The surface this binder covered was a mostly helical face of a STAS/SEC14 domain-containing protein from Burkholderiales, with hydrophobic, polar and charged side chains spread over the helices and adjoining loops. The binder was a 75-residue minibinder that met it with two helices. All structures and binding changes here were computed from modelled interfaces, and none was measured.

Target sequence: MTIQVEFATPNHIDIRVNGLMLRDDVDSTKYQIHDLMQEHGKCMVMIRLESGLLGMQALVSWDDIDVDHYIKEHIIRLAVVGDLRWRDSALLYLFNSMVPFQIEYFPSAHEELATAWLTHPVDVASNG

Starting binder: NNEEIIRRLEEELAEAIAALDILKAEFDSIYEEYQRQGGKSADLYARLRRIKSRMRPILIRGLNLAEEIWERKAQ

Modelled complex:
Amino acid sequence: MTIQVEFATPNHIDIRVNGLMLRDDVDSTKYQIHDLMQEHGKCMVMIRLESGLLGMQALVSWDDIDVDHYIKEHIIRLAVVGDLRWRDSALLYLFNSMVPFQIEYFPSAHEELATAWLTHPVDVASNG
Amino acid sequence: NNEEIIRRLEEELAEAIAALDILKAEFDSIYEEYQRQGGKSADLYARLRRIKSRMRPILIRGLNLAEEIWERKAQ
């Protein structure tokens, strides 16, 4: 599998991406995230771009606007961990999705900072 | 000369981002109306899909530019 999705309580979704992203894997992942958010409400999201990642072009073909909007409305914060090679590509794709939440990119060497940033209580980070 | 090529690629990437921002603003406006009408207007949904279709080649170009810029800077 090129994309794996896991849920962690209370409200965290962890996504691991490796290899060649295929359209069917992207579709399955988007619907899986959608279902998790319908069940659990808004979530913190971690995306891990693993060392075998070959590219992100499959993401561009996704066109279910309602599912995409639902997912974006249910993300509290989004952390991306990966090789610096992918930073601009990931941010380009994620900002193109018109997001109302904070996104931060962390190099793989700083995964612990990404976890701390992502798990920081929302009302402490926003002070309100 | 590699620095000059990188600079030109970065300008092209900035242009792609600016074009995407314009399309995002149009998309947001139409999506707000789509939701106001109950999320059932086939006409507004078709317009939203057309905007996504216009964004797609620009996004692909931006992804390719970002990768080339990285490759050139890593040399």

The first round tried I30V, in the binder's first helix, where Ile30 had no lasting contact with the target. Predicted binding strength seemed level with the starting design, which remained the running best. Valine made no lasting contact either, so the lost methyl group probably mattered little.

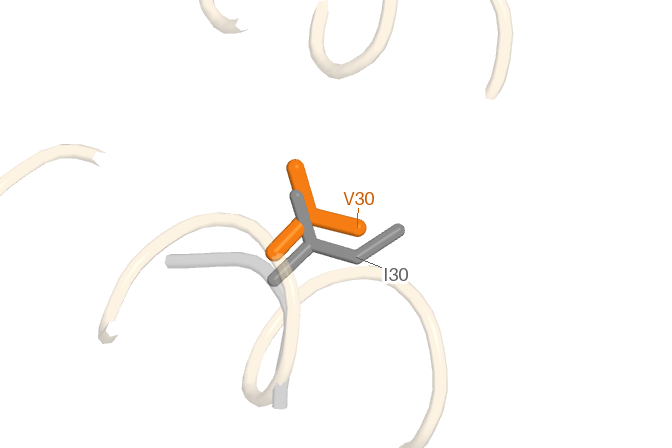
I30V, with no target residue near enough to draw; close-ups show the old side chain in gray, the new one in orange and target residues in blue. Dashes in these pictures mark polar contacts in a single prediction; the text counts only contacts that most of the models share.

Next came D21Y/F27H in the same helix. Asp21 had no regular partner, while Phe27 rested on target Ile65. With both introduced, predicted binding improved, and the pair was kept. Tyr21 lay against target Phe95 and Met98 and hydrogen-bonded to the backbone of Asn96, and His27 hydrogen-bonded to target His69. Binder Asp28 also gained a salt bridge to target Lys72. Tyrosine plausibly suited that loop by offering both a ring and a hydroxyl, though this round did not separate the edits.

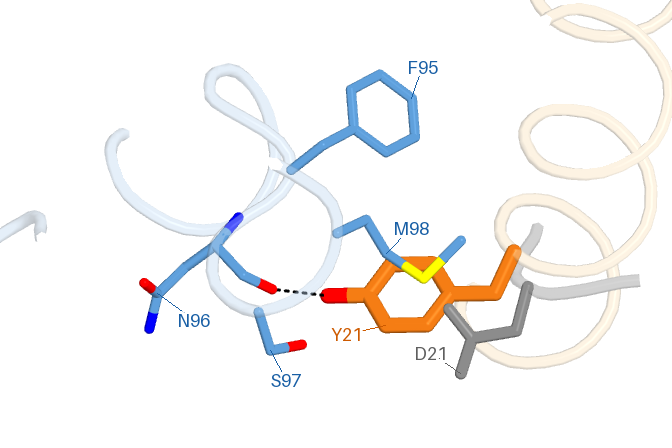
D21Y beside target Phe95, Asn96, Ser97 and Met98.

Y45S, in the second helix, replaced a tyrosine that leaned on target Ile65. It appeared in the model to impair binding and was dropped. Serine hardly reached Ile65, and binder His27 lost its hydrogen bond. The exposed isoleucine probably needed a larger side chain to cover it.

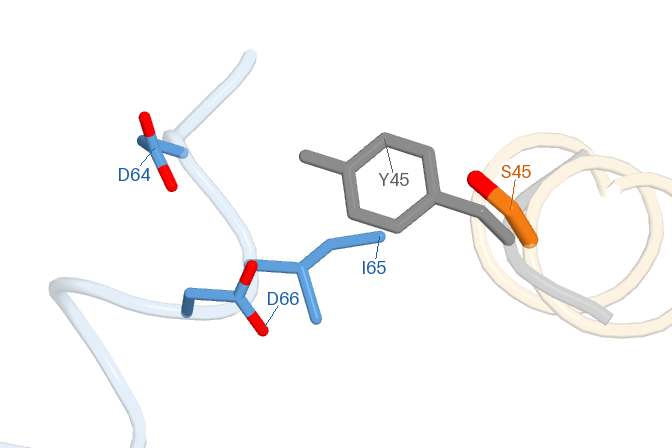
Y45S with target Asp64, Ile65 and Asp66.

Y31L/E67K edited both helices. Tyr31 had contacted target Ile65 and His69 and hydrogen-bonded to Asp66, while Glu67 had hydrogen-bonded to target Gln57 and touched Trp86. Predicted binding was far weaker than for the running best, so neither edit stayed. Leu31 kept only His69, Lys67 just grazed target Ser89, and binder His27 and Asp28 lost their partners. A positive charge near target Arg85 may have hurt, but the blame could not be assigned.

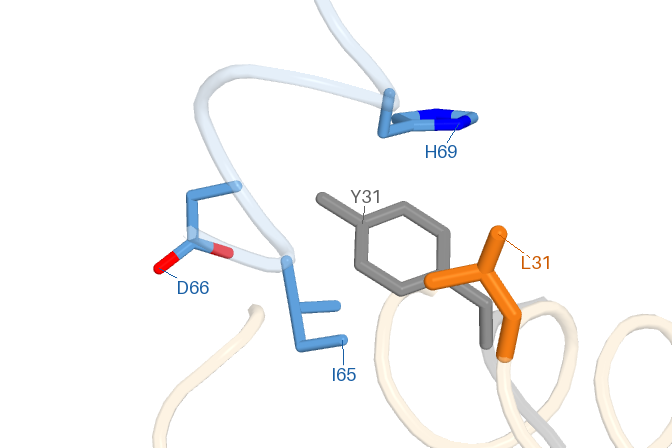
Y31L with target Ile65, Asp66 and His69.

H27F/D43E removed the histidine that bonded to target His69 and lengthened a second-helix aspartate with no stable contact. Modelled binding held steady, and the running best stood. Phe27 returned to target Ile65, and Glu43 found no partner. Either ring seemed acceptable at position 27, suggesting that Tyr21 had supplied most of the earlier gain.

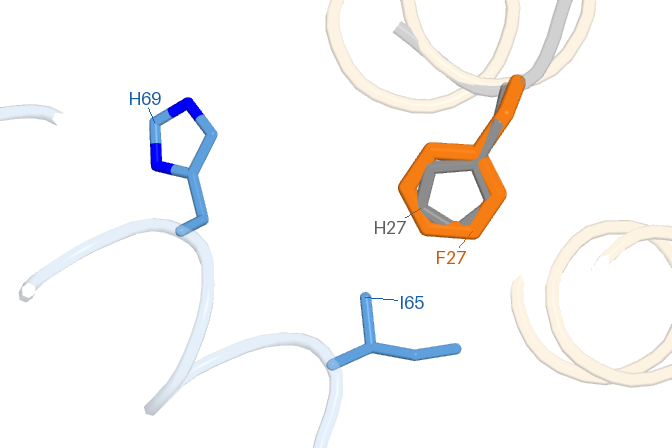
H27F with target Ile65 and His69.

Y31H/W70H changed Tyr31, which sat on target Ile65, Asp66 and His69, and second-helix Trp70, which covered target Leu84 and Arg85. The pair was predicted to impair binding severely and was discarded. His31 lacked the bond to Asp66, His70 no longer reached Leu84, and binder His27 and Asp28 again lost their contacts. New polar links from binder Gln35 and Glu67 apparently could not compensate for the smaller rings.

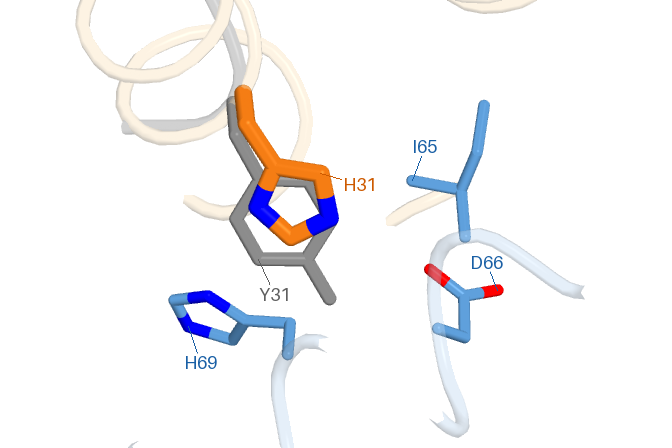
Y31H with target Ile65, Asp66 and His69.

The next round combined Y21D/R49K/N64D/W70R. Tyr21 had lain on the target's Phe95 loop, Arg49 on target Trp62 and Ile65, and Trp70 on target Leu84 and Arg85, while Asn64 had bonded to target Gln57. Predicted binding fell far below the running best, and the set was dropped. The model could not place this variant reliably, so there were no contacts to read. Swapping two interface aromatics for charged residues was a plausible cause.

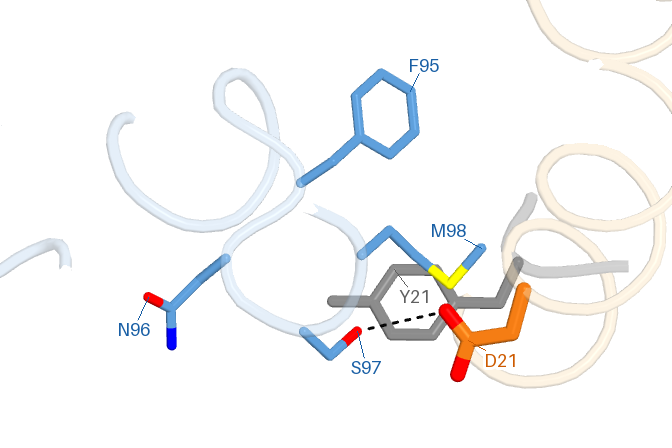
Y21D with target Phe95, Asn96, Ser97 and Met98.

R49I/G62L, both in the second helix, replaced the arginine on target Trp62 and Ile65 and a glycine that only skimmed target Leu92. Computed binding declined sharply, and neither was kept. Ile49 retained just Ile65. Leu62 reached Leu92, but binder Leu59 lost that contact, and Tyr21 traded its bond to target Asn96 for one to Ser97. The added bulk may have disturbed the fit, or a positive charge may have been missed near the target's aspartates.

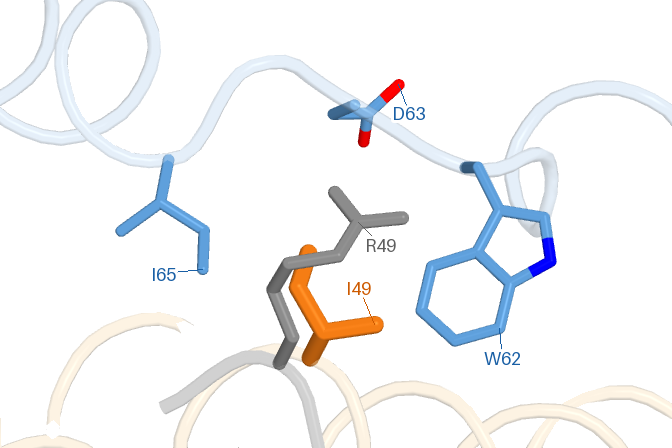
R49I with target Trp62, Asp63 and Ile65.

L63F enlarged a second-helix leucine that rested on target Ser89. It appeared to enhance modelled binding and joined the running best. Phe63 spread across target Met56, Gln57, Val60, Ser89, Leu92 and Tyr93, probably filling a largely hydrophobic hollow that leucine had left partly empty. Nearby, binder Glu67 exchanged its bond to target Gln57 for a salt bridge with Arg85.

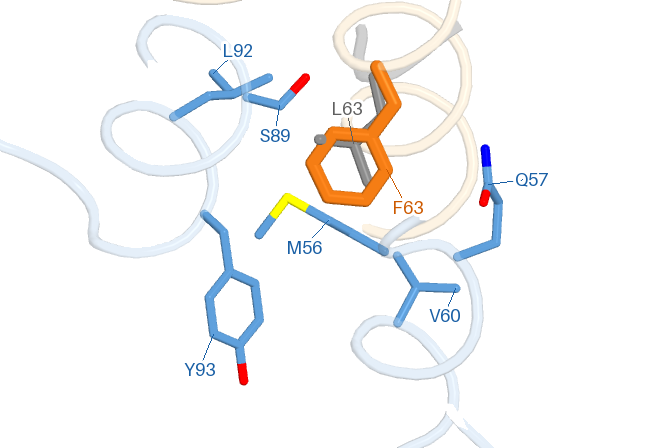
L63F among target Met56, Gln57, Val60, Ser89, Leu92 and Tyr93.

Y31S/W70F returned to the tyrosine on target Ile65, Asp66 and His69 and the tryptophan on target Leu84 and Arg85. Predicted binding seemed level with the running best, which stayed unchanged. Ser31 only brushed His69, though binder Gln35 now touched that residue, and Phe70 kept both of tryptophan's partners. So Tyr31 was dispensable in this setting, which cast suspicion on the accompanying edits, E67K and W70H, in the earlier losses.

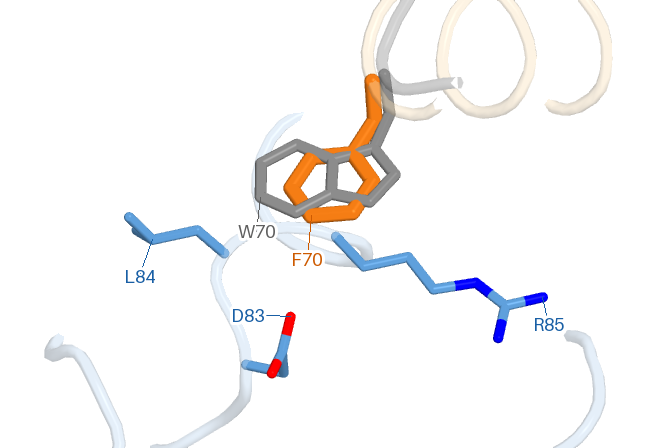
W70F with target Asp83, Leu84 and Arg85.

L59F/A66I enlarged two second-helix residues. Leu59 had contacted target Val60 and Leu92, and Ala66 had scarcely met target Asp88 and Ser89. Binding improved in the prediction, and both were carried forward. Phe59 added target Tyr93 and Phe95, and Ile66 settled against Asp88 and Ser89, while binder Phe63 lost Leu92. Fuller packing was the likely reason, with each edit's share unknown.

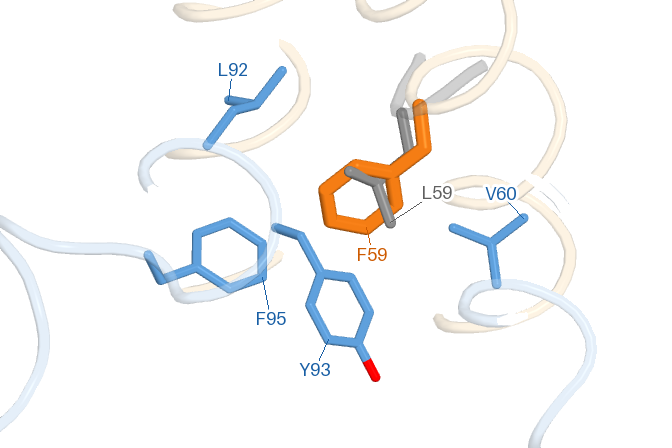
L59F with target Val60, Leu92, Tyr93 and Phe95.

Then came I17T/L48A/R49K/I60L. Ile17, in the first helix, had grazed target Leu92. In the second, Leu48 and Arg49 had touched target Ile65, Arg49 had paired with target Asp63, and Ile60 had sat on target Val60. The set appeared to enhance predicted binding and was adopted. Thr17 lay against Leu92, Ala48 largely released Ile65, and Leu60 added target Gln57. Lys49 kept the salt bridge and also bonded to the backbone of Asp63, while binder His27 engaged target Ile65 and His69. Several small improvements in fit may have added up.

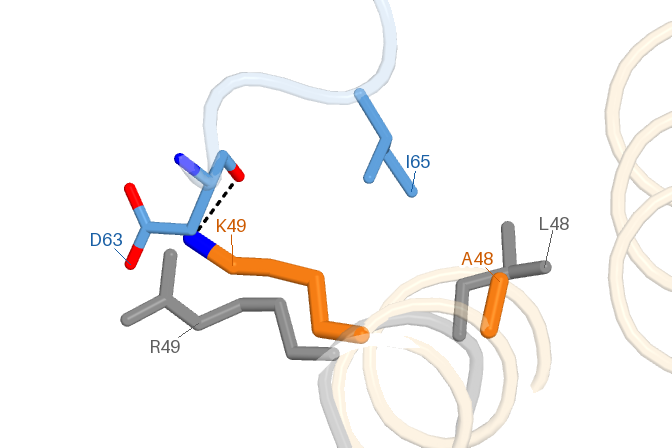
R49K/L48A with target Asp63 and Ile65.

L20P replaced a first-helix leucine resting on target Leu92. Predicted binding was far lower than for the running best, and the edit was dropped. Pro20 lost Leu92 and made only glancing contact with target Phe95. Proline also lacks the backbone NH that a helix needs, so it probably strained the binder itself.

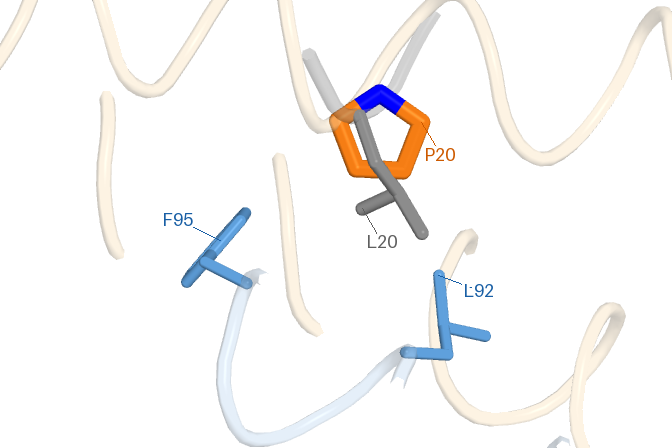
L20P with target Leu92 and Phe95.

F63R changed the ring seated among target Met56, Gln57, Val60, Ser89 and Tyr93. Modelled binding declined steeply, and Phe63 stayed. No dependable binding pose emerged, likely because burying a charge in that hollow was too costly.

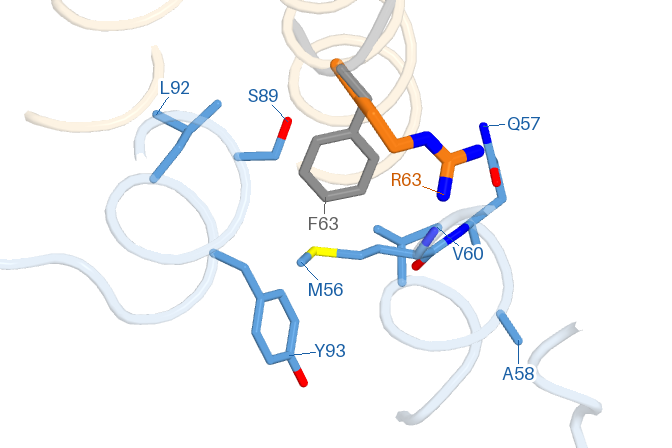
F63R, laid onto the earlier design's pose, with target Met56, Gln57, Val60, Ser89, Leu92 and Tyr93.

F63A/E67P changed that same ring along with Glu67, which touched target Trp86 and formed a salt bridge with Arg85. The pair was predicted to impair binding heavily and was set aside. Ala63 barely reached target Gln57 and Leu92, and Pro67 held no contact. An emptied hollow, a lost charge pair and a proline within a helix could each have contributed.

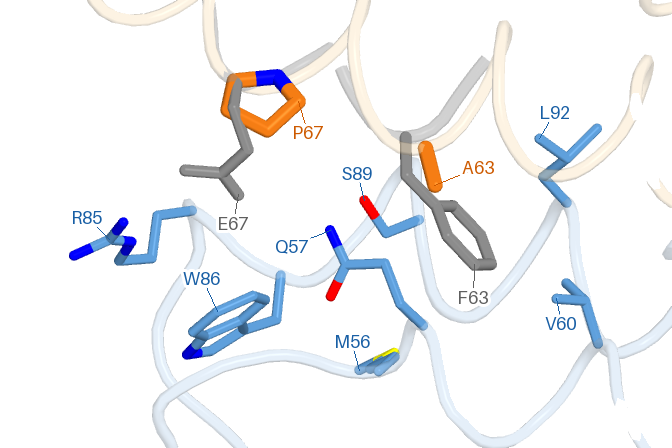
F63A/E67P with target Met56, Gln57, Val60, Arg85, Trp86, Ser89 and Leu92.

A25V altered a first-helix alanine at the fringe of target Met98. Predicted binding seemed level with the running best, so alanine stayed. Valine's contact was just as faint, suggesting that this position lay too far out to matter.

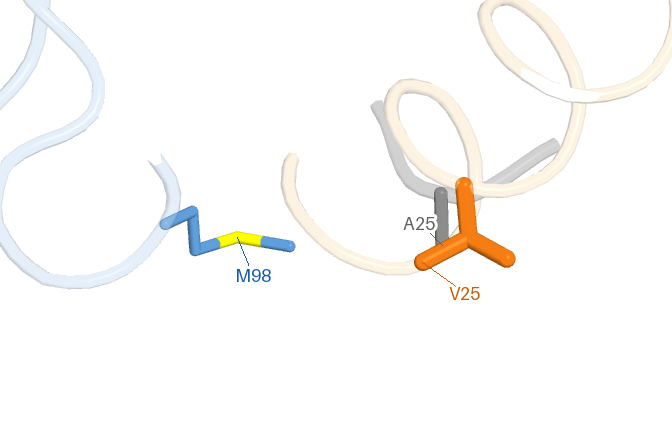
A25V near target Met98.

L20I revisited the leucine on target Leu92. Computed binding held steady, and the edit was not taken up. Ile20 kept Leu92 and added target Phe95, so a similarly sized hydrophobic side chain apparently served equally well.

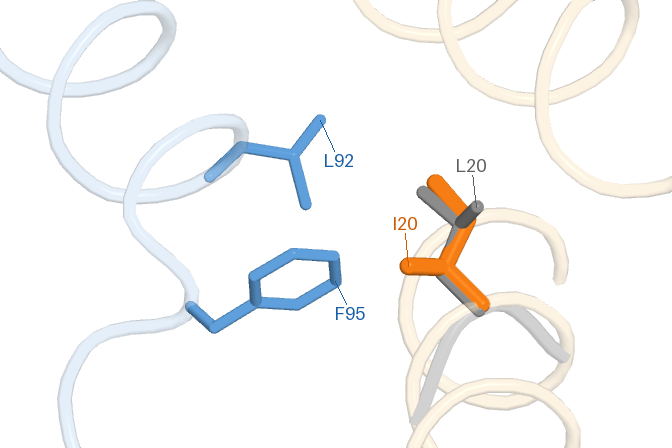
L20I with target Leu92 and Phe95.

D28E/F63Y changed the first-helix aspartate paired with target Lys72 and the phenylalanine in the hollow by target Val60 and Tyr93. It appeared in the model to impair binding and was dropped. Glu28 preserved the salt bridge, while Tyr63 lost Tyr93 but kept the other contacts. The hydroxyl may have fitted poorly there, although the edits were not tried separately.

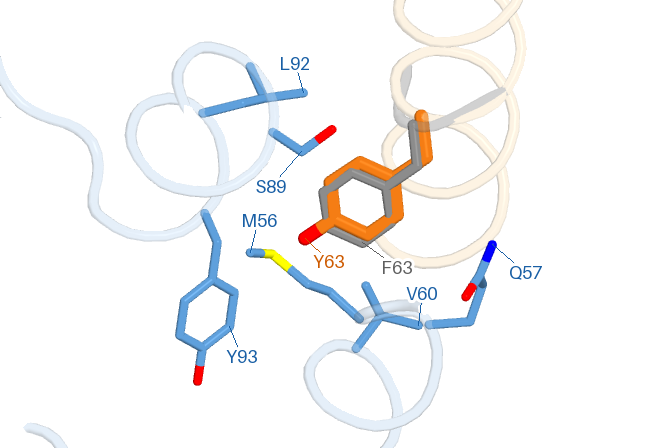
F63Y with target Met56, Gln57, Val60, Ser89, Leu92 and Tyr93.

The best design overall carried I17T/D21Y/F27H/L48A/R49K/L59F/I60L/L63F/A66I. It was predicted to bind far better than the starting design, with a confidently modelled interface.

Final binder: NNEEIIRRLEEELAEATAALYILKAEHDSIYEEYQRQGGKSADLYARAKRIKSRMRPIFLRGFNLIEEIWERKAQ

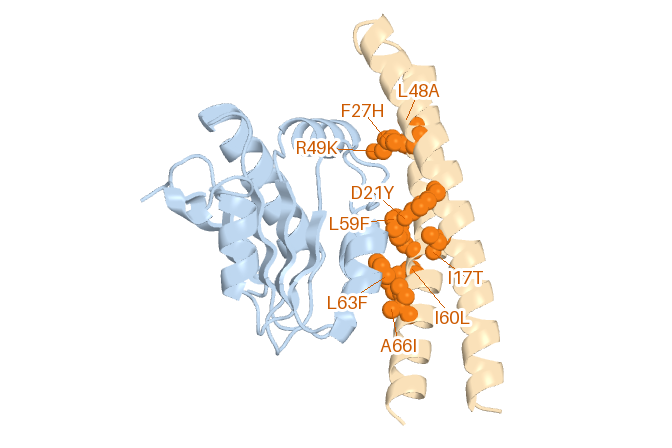
The whole final complex, with the target in pale blue, the binder in pale orange and side chains that differ from the start as orange spheres.

Above all, the predictions favored covering the target's hydrophobic patch around Met56, Val60, Leu92, Tyr93 and Phe95. Phenylalanine at binder position 63 had the clearest support, and Phe59 and Ile66 helped as a pair. Leucine or isoleucine suited position 20, and tyrosine at 21 suited the target loop from Phe95 to Met98. Toward the edges, the favored designs kept Tyr45 over target Ile65 and a hydrophobic aromatic at 70 over target Leu84 and Arg85. They also matched charges, with Lys49 facing target Asp63, Asp28 facing Lys72 and Glu67 facing Arg85, though none of these pairs was tested alone. Binder positions 25, 27, 30 and 43 tolerated the substitutions tried, and 31 accepted serine in one combination.

The predictions argued against a charge at binder position 63, a small residue at 45 and proline within the helices. With less certainty, because other edits came along, they also disfavored alanine or tyrosine at 63, leucine at 62, isoleucine at 49, lysine at 67, and histidine or arginine at 70.